Point mutants of a minibinder designed against a Planifilum DUF2487 protein

The target was a DUF2487 domain-containing protein from Planifilum.

Target sequence: MRLTEMRQDEWTKVAPYVDTLCLPVYRTAFSEKRIRLEERRVVEAVADRVERALTGRLLLLPAIAYEGGDREAFRAYLGNVLAELARSAFHHLVIVVPEDLAEAAEARGKIAVHPLPSRNEATEEEIEEWAEALRERIVRLWQGADDENASDEES

Starting binder sequence: SRRRFIENILLAWYLMGEVALEFAREGKNSISDFHEVFLKKVRENGLETEEMRDFLERIGEIFSQYGDEDYDENMKKIAEKVKELMREFKRQ

This is the structural model for those sequences.
Amino acid sequence: MRLTEMRQDEWTKVAPYVDTLCLPVYRTAFSEKRIRLEERRVVEAVADRVERALTGRLLLLPAIAYEGGDREAFRAYLGNVLAELARSAFHHLVIVVPEDLAEAAEARGKIAVHPLPSRNEATEEEIEEWAEALRERIVRLWQGADDENASDEES
Amino acid sequence: SRRRFIENILLAWYLMGEVALEFAREGKNSISDFHEVFLKKVRENGLETEEMRDFLERIGEIFSQYGDEDYDENMKKIAEKVKELMREFKRQ
């Protein structure tokens, strides 16, 4: 499911099934009227394929698409966003991010950071492979969380 | 085969979430129609197998306990009972 297409009255009816947030993160660079769109294409295409494959249980969030030229400020902002999402009742938070930006996100608890190759001319075949790998990782998180939750309850 | 079975019950839950979204968008409030559409998706996705029979029969029993009166509340109860059923089958 996609947050950008969801009405509040629809959300109350589907909320019992949706336990995974997917957050795309990338950079959109502007130089005069030139816009570097390479990271957006790859990250959005992978996230889009995964959302279509997992529509009933995964909520795709709007991307955090701008670094703003100050990596430290970006890290702090992203950290605050992730902390808020992690305090929610969602069981999993998956960050889809280019490998060379992945350091801005800290994996802990329910937060899984999924780096994608920092490749600007990815083929459709490569994107399909990366989307399948992400889908498989998410399914493993669902399977592992059921086992880990039982173990955590014992501690 | 056990790994495939666990994947199949997770896929069934995912399909139920898809039906919930469809019904929410279309303003449908029939639990029996919900169950029928769910089973149609299960068949279309090849999940109506011998291995899945007991799980799907138990889902049918859960749905049969509720009428359309208070649809939203009853669908929440159905979802919670199906989640518990999934945990039961994963432990086997």

All structures and outcomes described here were predicted by computation, and none was measured in an experiment.

Following mutation of Arg25 to Ser, the target was predicted to be bound less well than by the parent sequence, meaning the best design so far. Arg25, in the binder's first helix, had formed a salt bridge with target Glu10 and a hydrogen bond to the backbone of target Glu5. Serine is probably too short to reach either, but the mutant could not be placed reliably on the target, so its contacts were unknown. Arg25 was retained.

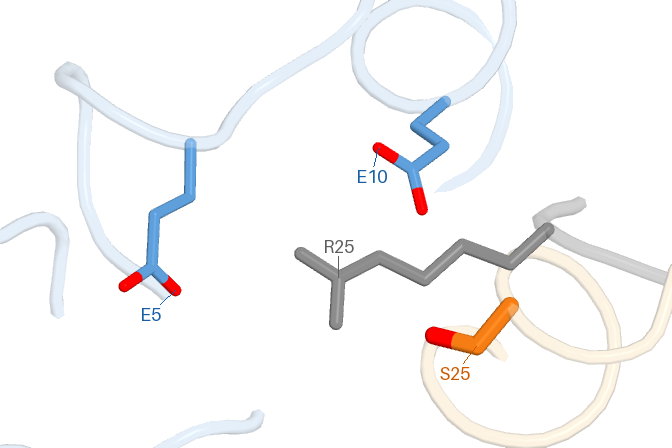
Binder Arg25 (gray) to Ser (orange), with target Glu5 and Glu10 in blue. Each close-up shows one of several predicted models, with close polar atoms joined by dashes; the text follows the consensus of the predictions, so the two can differ.

Introducing Trp13 to Phe raised predicted binding to the target. The tryptophan, also in the first helix, had rested against target Tyr17 and Arg57, whereas phenylalanine touched only Tyr17. The smaller aromatic ring may have fitted more comfortably beside the tyrosine, although the contacts alone did not explain the gain. Phe13 was carried forward.

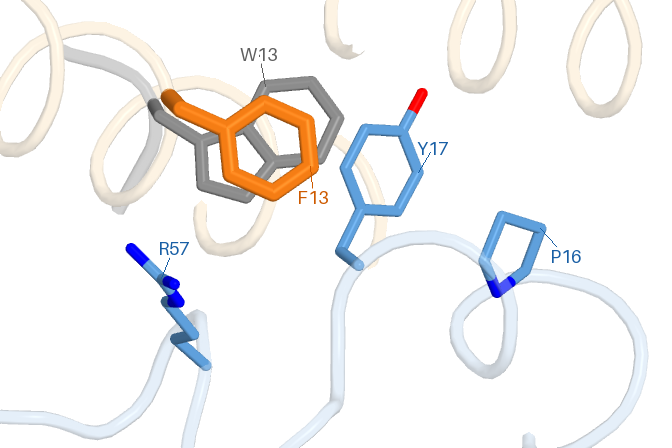
Binder Trp13 to Phe, with target Pro16, Tyr17 and Arg57.

For the Ala20 to Leu mutant, computed affinity fell far below that of the parent sequence. Ala20 had lain against target Tyr17, and no dependable arrangement of the complex emerged with leucine. An alanine in contact with an aromatic ring often marks a close approach between two proteins, so there was plausibly no room for a larger, branched side chain. The mutation was discarded.

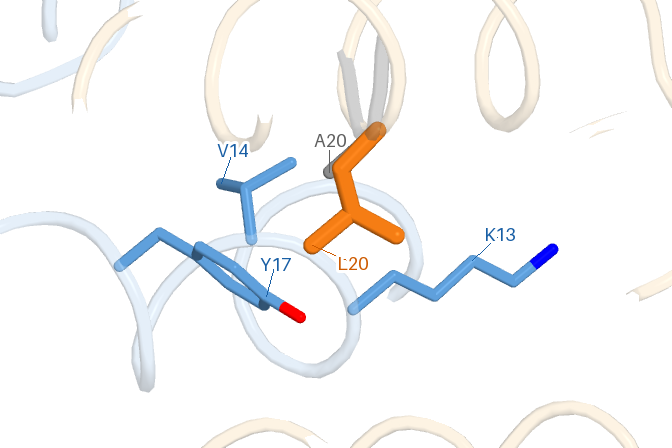
Binder Ala20 to Leu, with target Lys13, Val14 and Tyr17.

After mutation of Arg25 to Trp, the target was expected to be bound more weakly than by the parent sequence. The indole leaned on target Glu10 but could not replace the salt bridge to it. Elsewhere, binder Phe13 reached target Arg57, and binder Tyr14 lost touch with target Thr55. A bulky, largely nonpolar ring may have been a poor partner for this acidic patch, and Arg25 stayed.

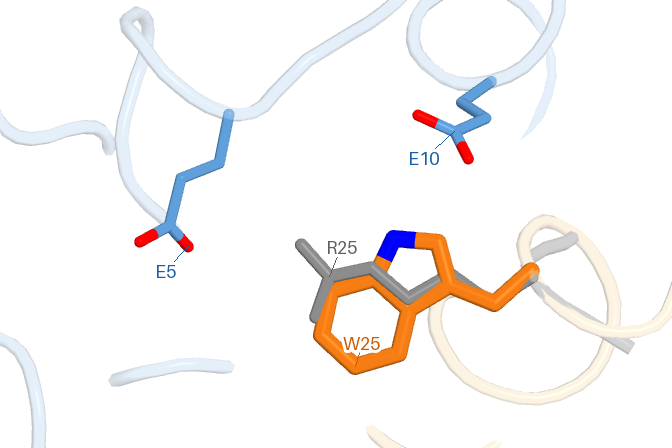
Binder Arg25 to Trp, with target Glu5 and Glu10.

Introducing Leu10 to Asp greatly raised modelled binding. Leucine at this first-helix position had contacted target Gln143. Aspartate instead formed a salt bridge and a backbone hydrogen bond with target Arg57, a loop residue, and nestled against target Trp142. Binder Ile6, Glu7 and Phe13 gained contacts with target Gln143, Val139 and Arg57, respectively, while binder Tyr14 parted from target Thr55 and Gly56. Pairing with the arginine probably seated this stretch of the helix better, outweighing any repulsion from nearby target Asp146. Asp10 joined Phe13 in the parent sequence.

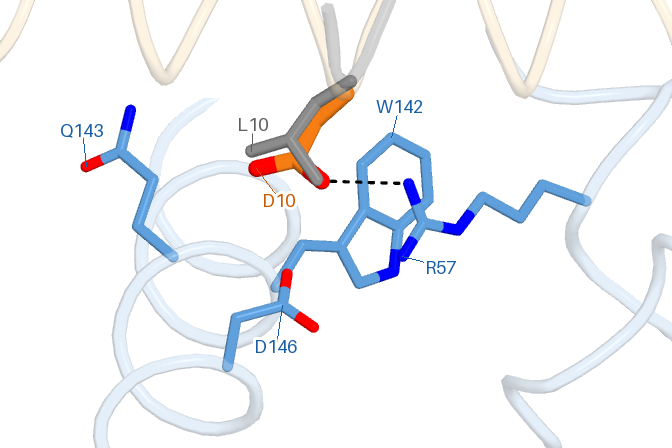
Binder Leu10 to Asp, with target Arg57, Trp142, Gln143 and Asp146.

For the Asp10 to Arg mutant, predicted affinity dropped steeply. Arginine gave up target Arg57 and Trp142, lying against target Gln143 and forming a salt bridge with target Asp146. The contacts that binder Ile6, Glu7 and Phe13 had just acquired disappeared. Gains elsewhere, including a salt bridge from binder Arg25 to target Glu5, did not compensate. This suggested that target Arg57 was a more valuable charge partner than Asp146, and Asp10 was kept.

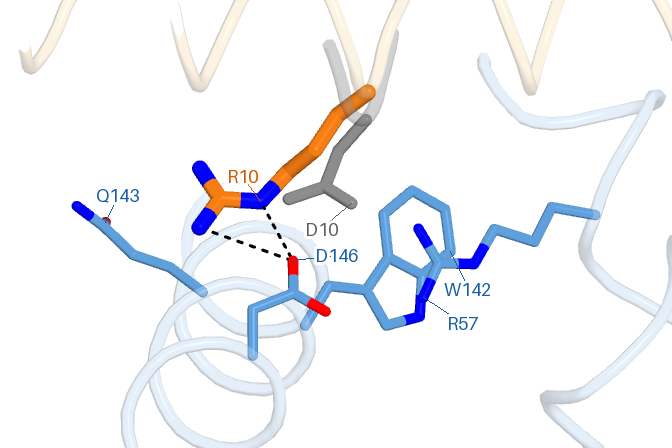
Binder Asp10 to Arg, with target Arg57, Trp142, Gln143 and Asp146.

Following mutation of Gly67 to Asp, the target was predicted to be bound about as well as by the parent sequence. The position lay in a binder loop, and neither residue made lasting contact with the target, which probably explained why the added charge mattered little. The mutation was not adopted.

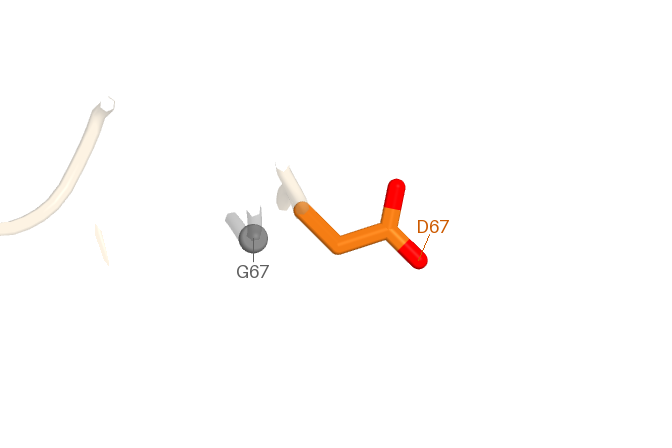
Binder Gly67 to Asp, with no target residue near enough to be drawn.

Introducing Ile6 to His left computed binding essentially intact. Isoleucine, early in the first helix, had sat against target Gln143. Histidine only grazed that residue, but binder Arg3 gained a backbone hydrogen bond with it. The changes may have offset each other, or the original contact may have contributed little. The parent sequence kept Ile6.

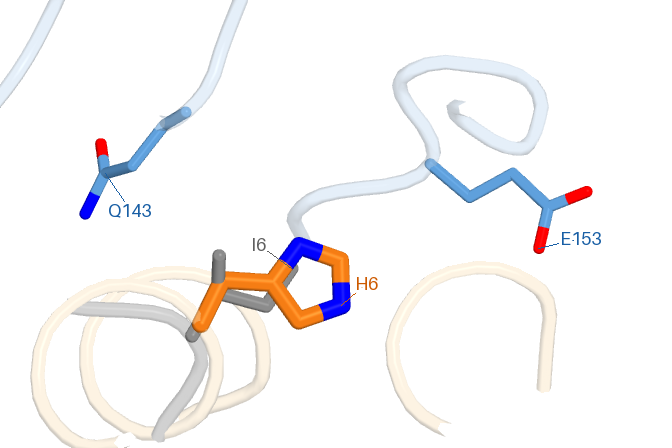
Binder Ile6 to His, with target Gln143 and Glu153.

For the Glu7 to Asn mutant, modelled affinity fell relative to the parent sequence. Glutamate had rested on Val139 in a target helix, and the shorter asparagine exchanged this contact for a hydrogen bond to target Gln143. The reach of glutamate, or perhaps its charge, appeared to be worth more than the new bond. Glu7 was retained.

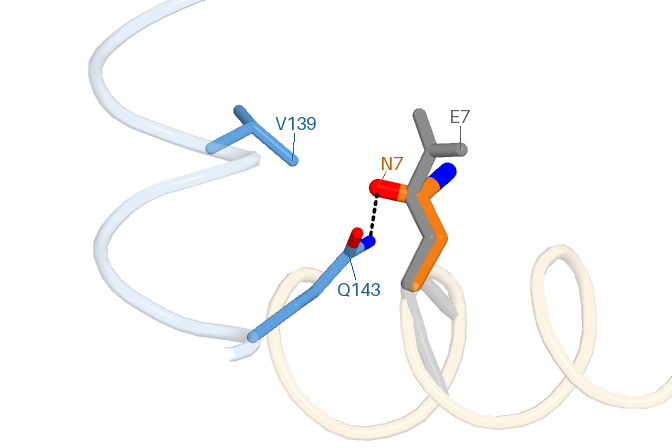
Binder Glu7 to Asn, with target Val139 and Gln143.

After mutation of Lys90 to Trp, the target was predicted to be bound far less well than by the parent sequence. Lys90, in the binder's fourth helix, had formed a salt bridge with target Asp146. Tryptophan remained against that aspartate and hydrogen-bonded to it, but binder Ile6 lost target Gln143 and binder Tyr14 lost target Trp142. The large ring may therefore have disturbed the seating of the first helix. The mutation was rejected.

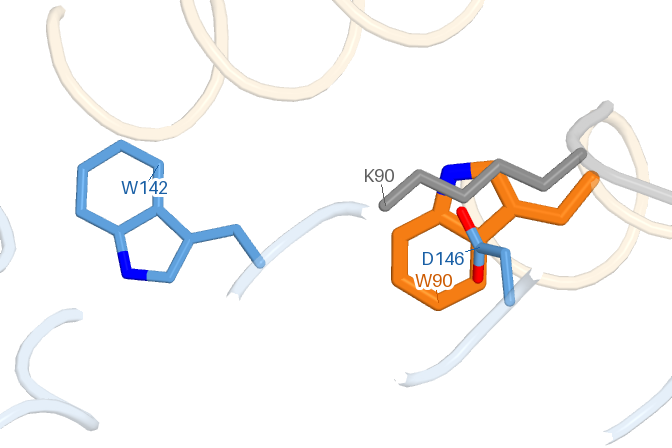
Binder Lys90 to Trp, with target Trp142 and Asp146.

Introducing Asp10 to Trp sharply lowered predicted binding. Tryptophan spread across target Val139, Trp142 and Gln143, but the salt bridge and hydrogen bond to target Arg57 were gone. Like leucine and arginine before it, it failed to engage that residue and did much worse than aspartate, implying that broader packing could not substitute for the charge pair. Asp10 again stayed.

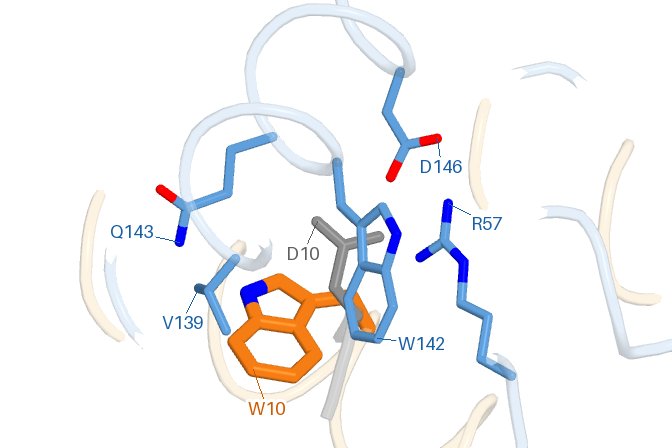
Binder Asp10 to Trp, with target Arg57, Val139, Trp142, Gln143 and Asp146.

For the Lys83 to Glu mutant, computed affinity declined. From the fourth helix, Lys83 had donated a hydrogen bond to the backbone of target Pro16, whereas glutamate merely brushed target Pro16 and His91. A carboxylate cannot donate a hydrogen bond to a backbone carbonyl, which likely accounted for the decline despite new packing between binder Asp72 and target Lys13. Lys83 was kept.

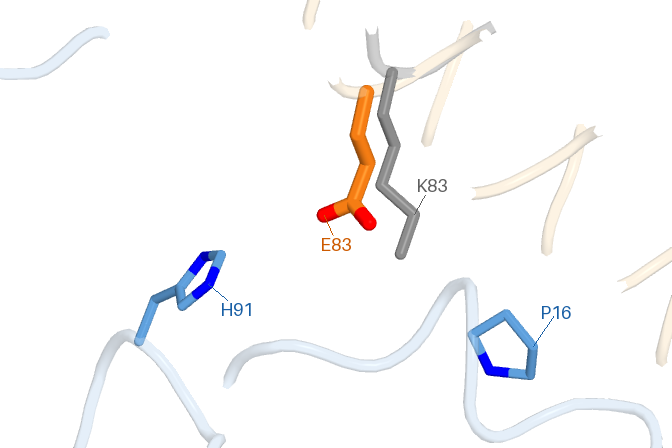
Binder Lys83 to Glu, with target Pro16 and His91.

Following mutation of Tyr14 to Asn, the target was expected to be bound far better than by the parent sequence. Tyrosine had hydrogen-bonded to the backbone of target Ala53 and touched target Leu54, Arg57 and Trp142. Asparagine lost that bond but preserved the packing, extended it to target Gly56, and hydrogen-bonded to the backbone of both Gly56 and Arg57. Binder Glu18 meanwhile lost contact with target Gly56. A compact amide, able both to donate and to accept hydrogen bonds, probably matched the backbone of this loop better than the long phenol did. Asn14 was carried forward with Asp10 and Phe13.

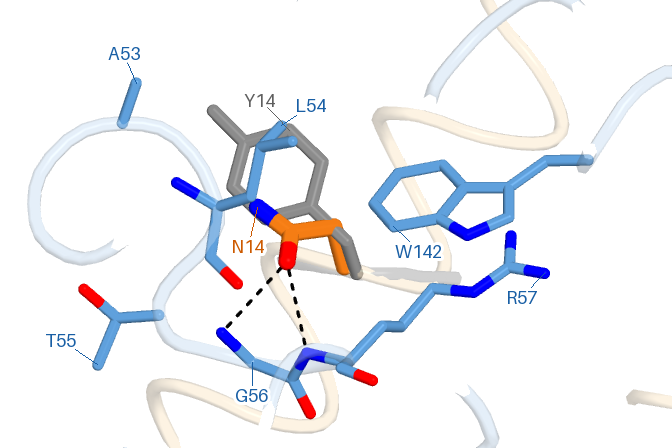
Binder Tyr14 to Asn, with target Ala53, Leu54, Thr55, Gly56, Arg57 and Trp142.

Introducing Arg25 to Glu left modelled binding about unchanged. Salt bridges to target Glu5 and Glu10 were lost, and the new carboxylate sat near the like charge of Glu10, so the contacts did not explain the tolerance. Serine and tryptophan had been tested before Asp10 and Asn14 were present, and the interface may since have become less dependent on this position. Arg25 remained in the parent sequence.

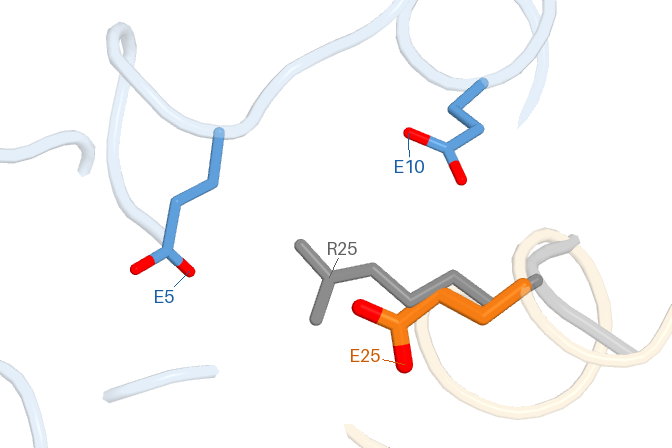
Binder Arg25 to Glu, with target Glu5 and Glu10.

For the Lys90 to Glu mutant, predicted affinity stayed roughly level. In this parent sequence, Lys90 hydrogen-bonded to the backbone of target Trp142, while glutamate made no persistent contact with the target. The lysine thus seemed dispensable, and the earlier penalty for tryptophan more likely reflected bulk than lost charge, although the backgrounds differed. The mutation was not adopted.

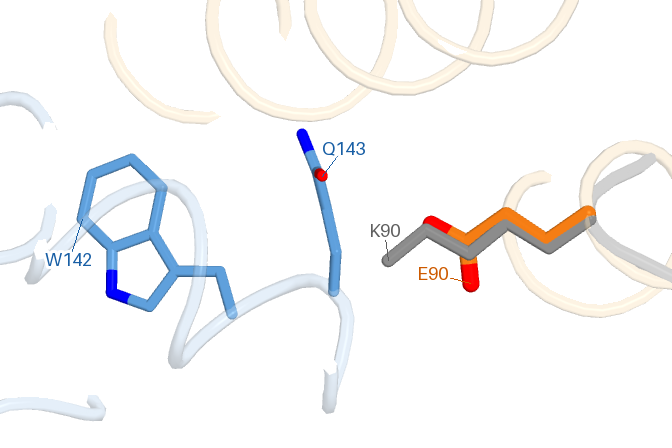
Binder Lys90 to Glu, with target Trp142 and Gln143.

The best design overall combined Leu10 to Asp, Trp13 to Phe and Tyr14 to Asn. It was predicted to bind far better than the starting binder, and its interface was modelled with confidence.

Final binder sequence: SRRRFIENIDLAFNLMGEVALEFAREGKNSISDFHEVFLKKVRENGLETEEMRDFLERIGEIFSQYGDEDYDENMKKIAEKVKELMREFKRQ

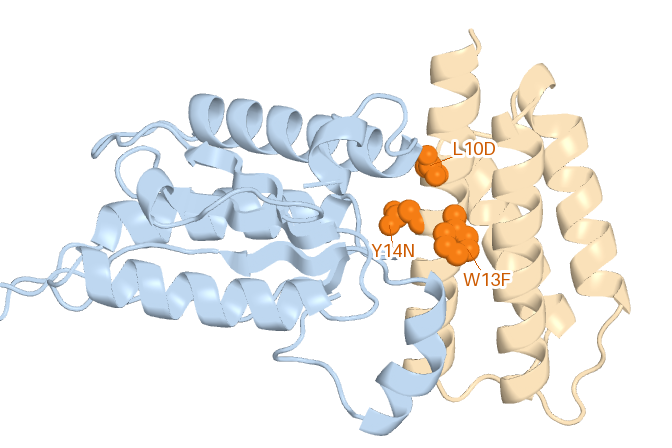
The final complex, with the target in pale blue, the binder in pale orange, and binder side chains Asp10, Phe13 and Asn14 as orange spheres.

Taken together, the predictions most strongly favored short polar side chains facing the target loop around Gly56 and Arg57: aspartate at binder position 10 to pair with the arginine, and asparagine at position 14 to hydrogen-bond to the backbone. Target Tyr17 was contacted by binder Phe13, Met16, Ala20 and Ala79, with phenylalanine preferred to tryptophan at position 13 and alanine much preferred to leucine at position 20. The models also favored binder Glu7 against target Val139 and a hydrogen-bond donor, binder Lys83, at target Pro16. Binder Met16, Leu21, Ala24, Asp72 and Ala79 lay in the interface but were never varied, so their importance remained untested.

The predictions disfavored bulky replacements at binder positions 10, 20 and 90, charge reversal at positions 10 and 83, and, in the early backgrounds, serine or tryptophan at position 25. Histidine at position 6, aspartate at position 67 and glutamate at position 25 or 90 were each tolerated without predicted benefit.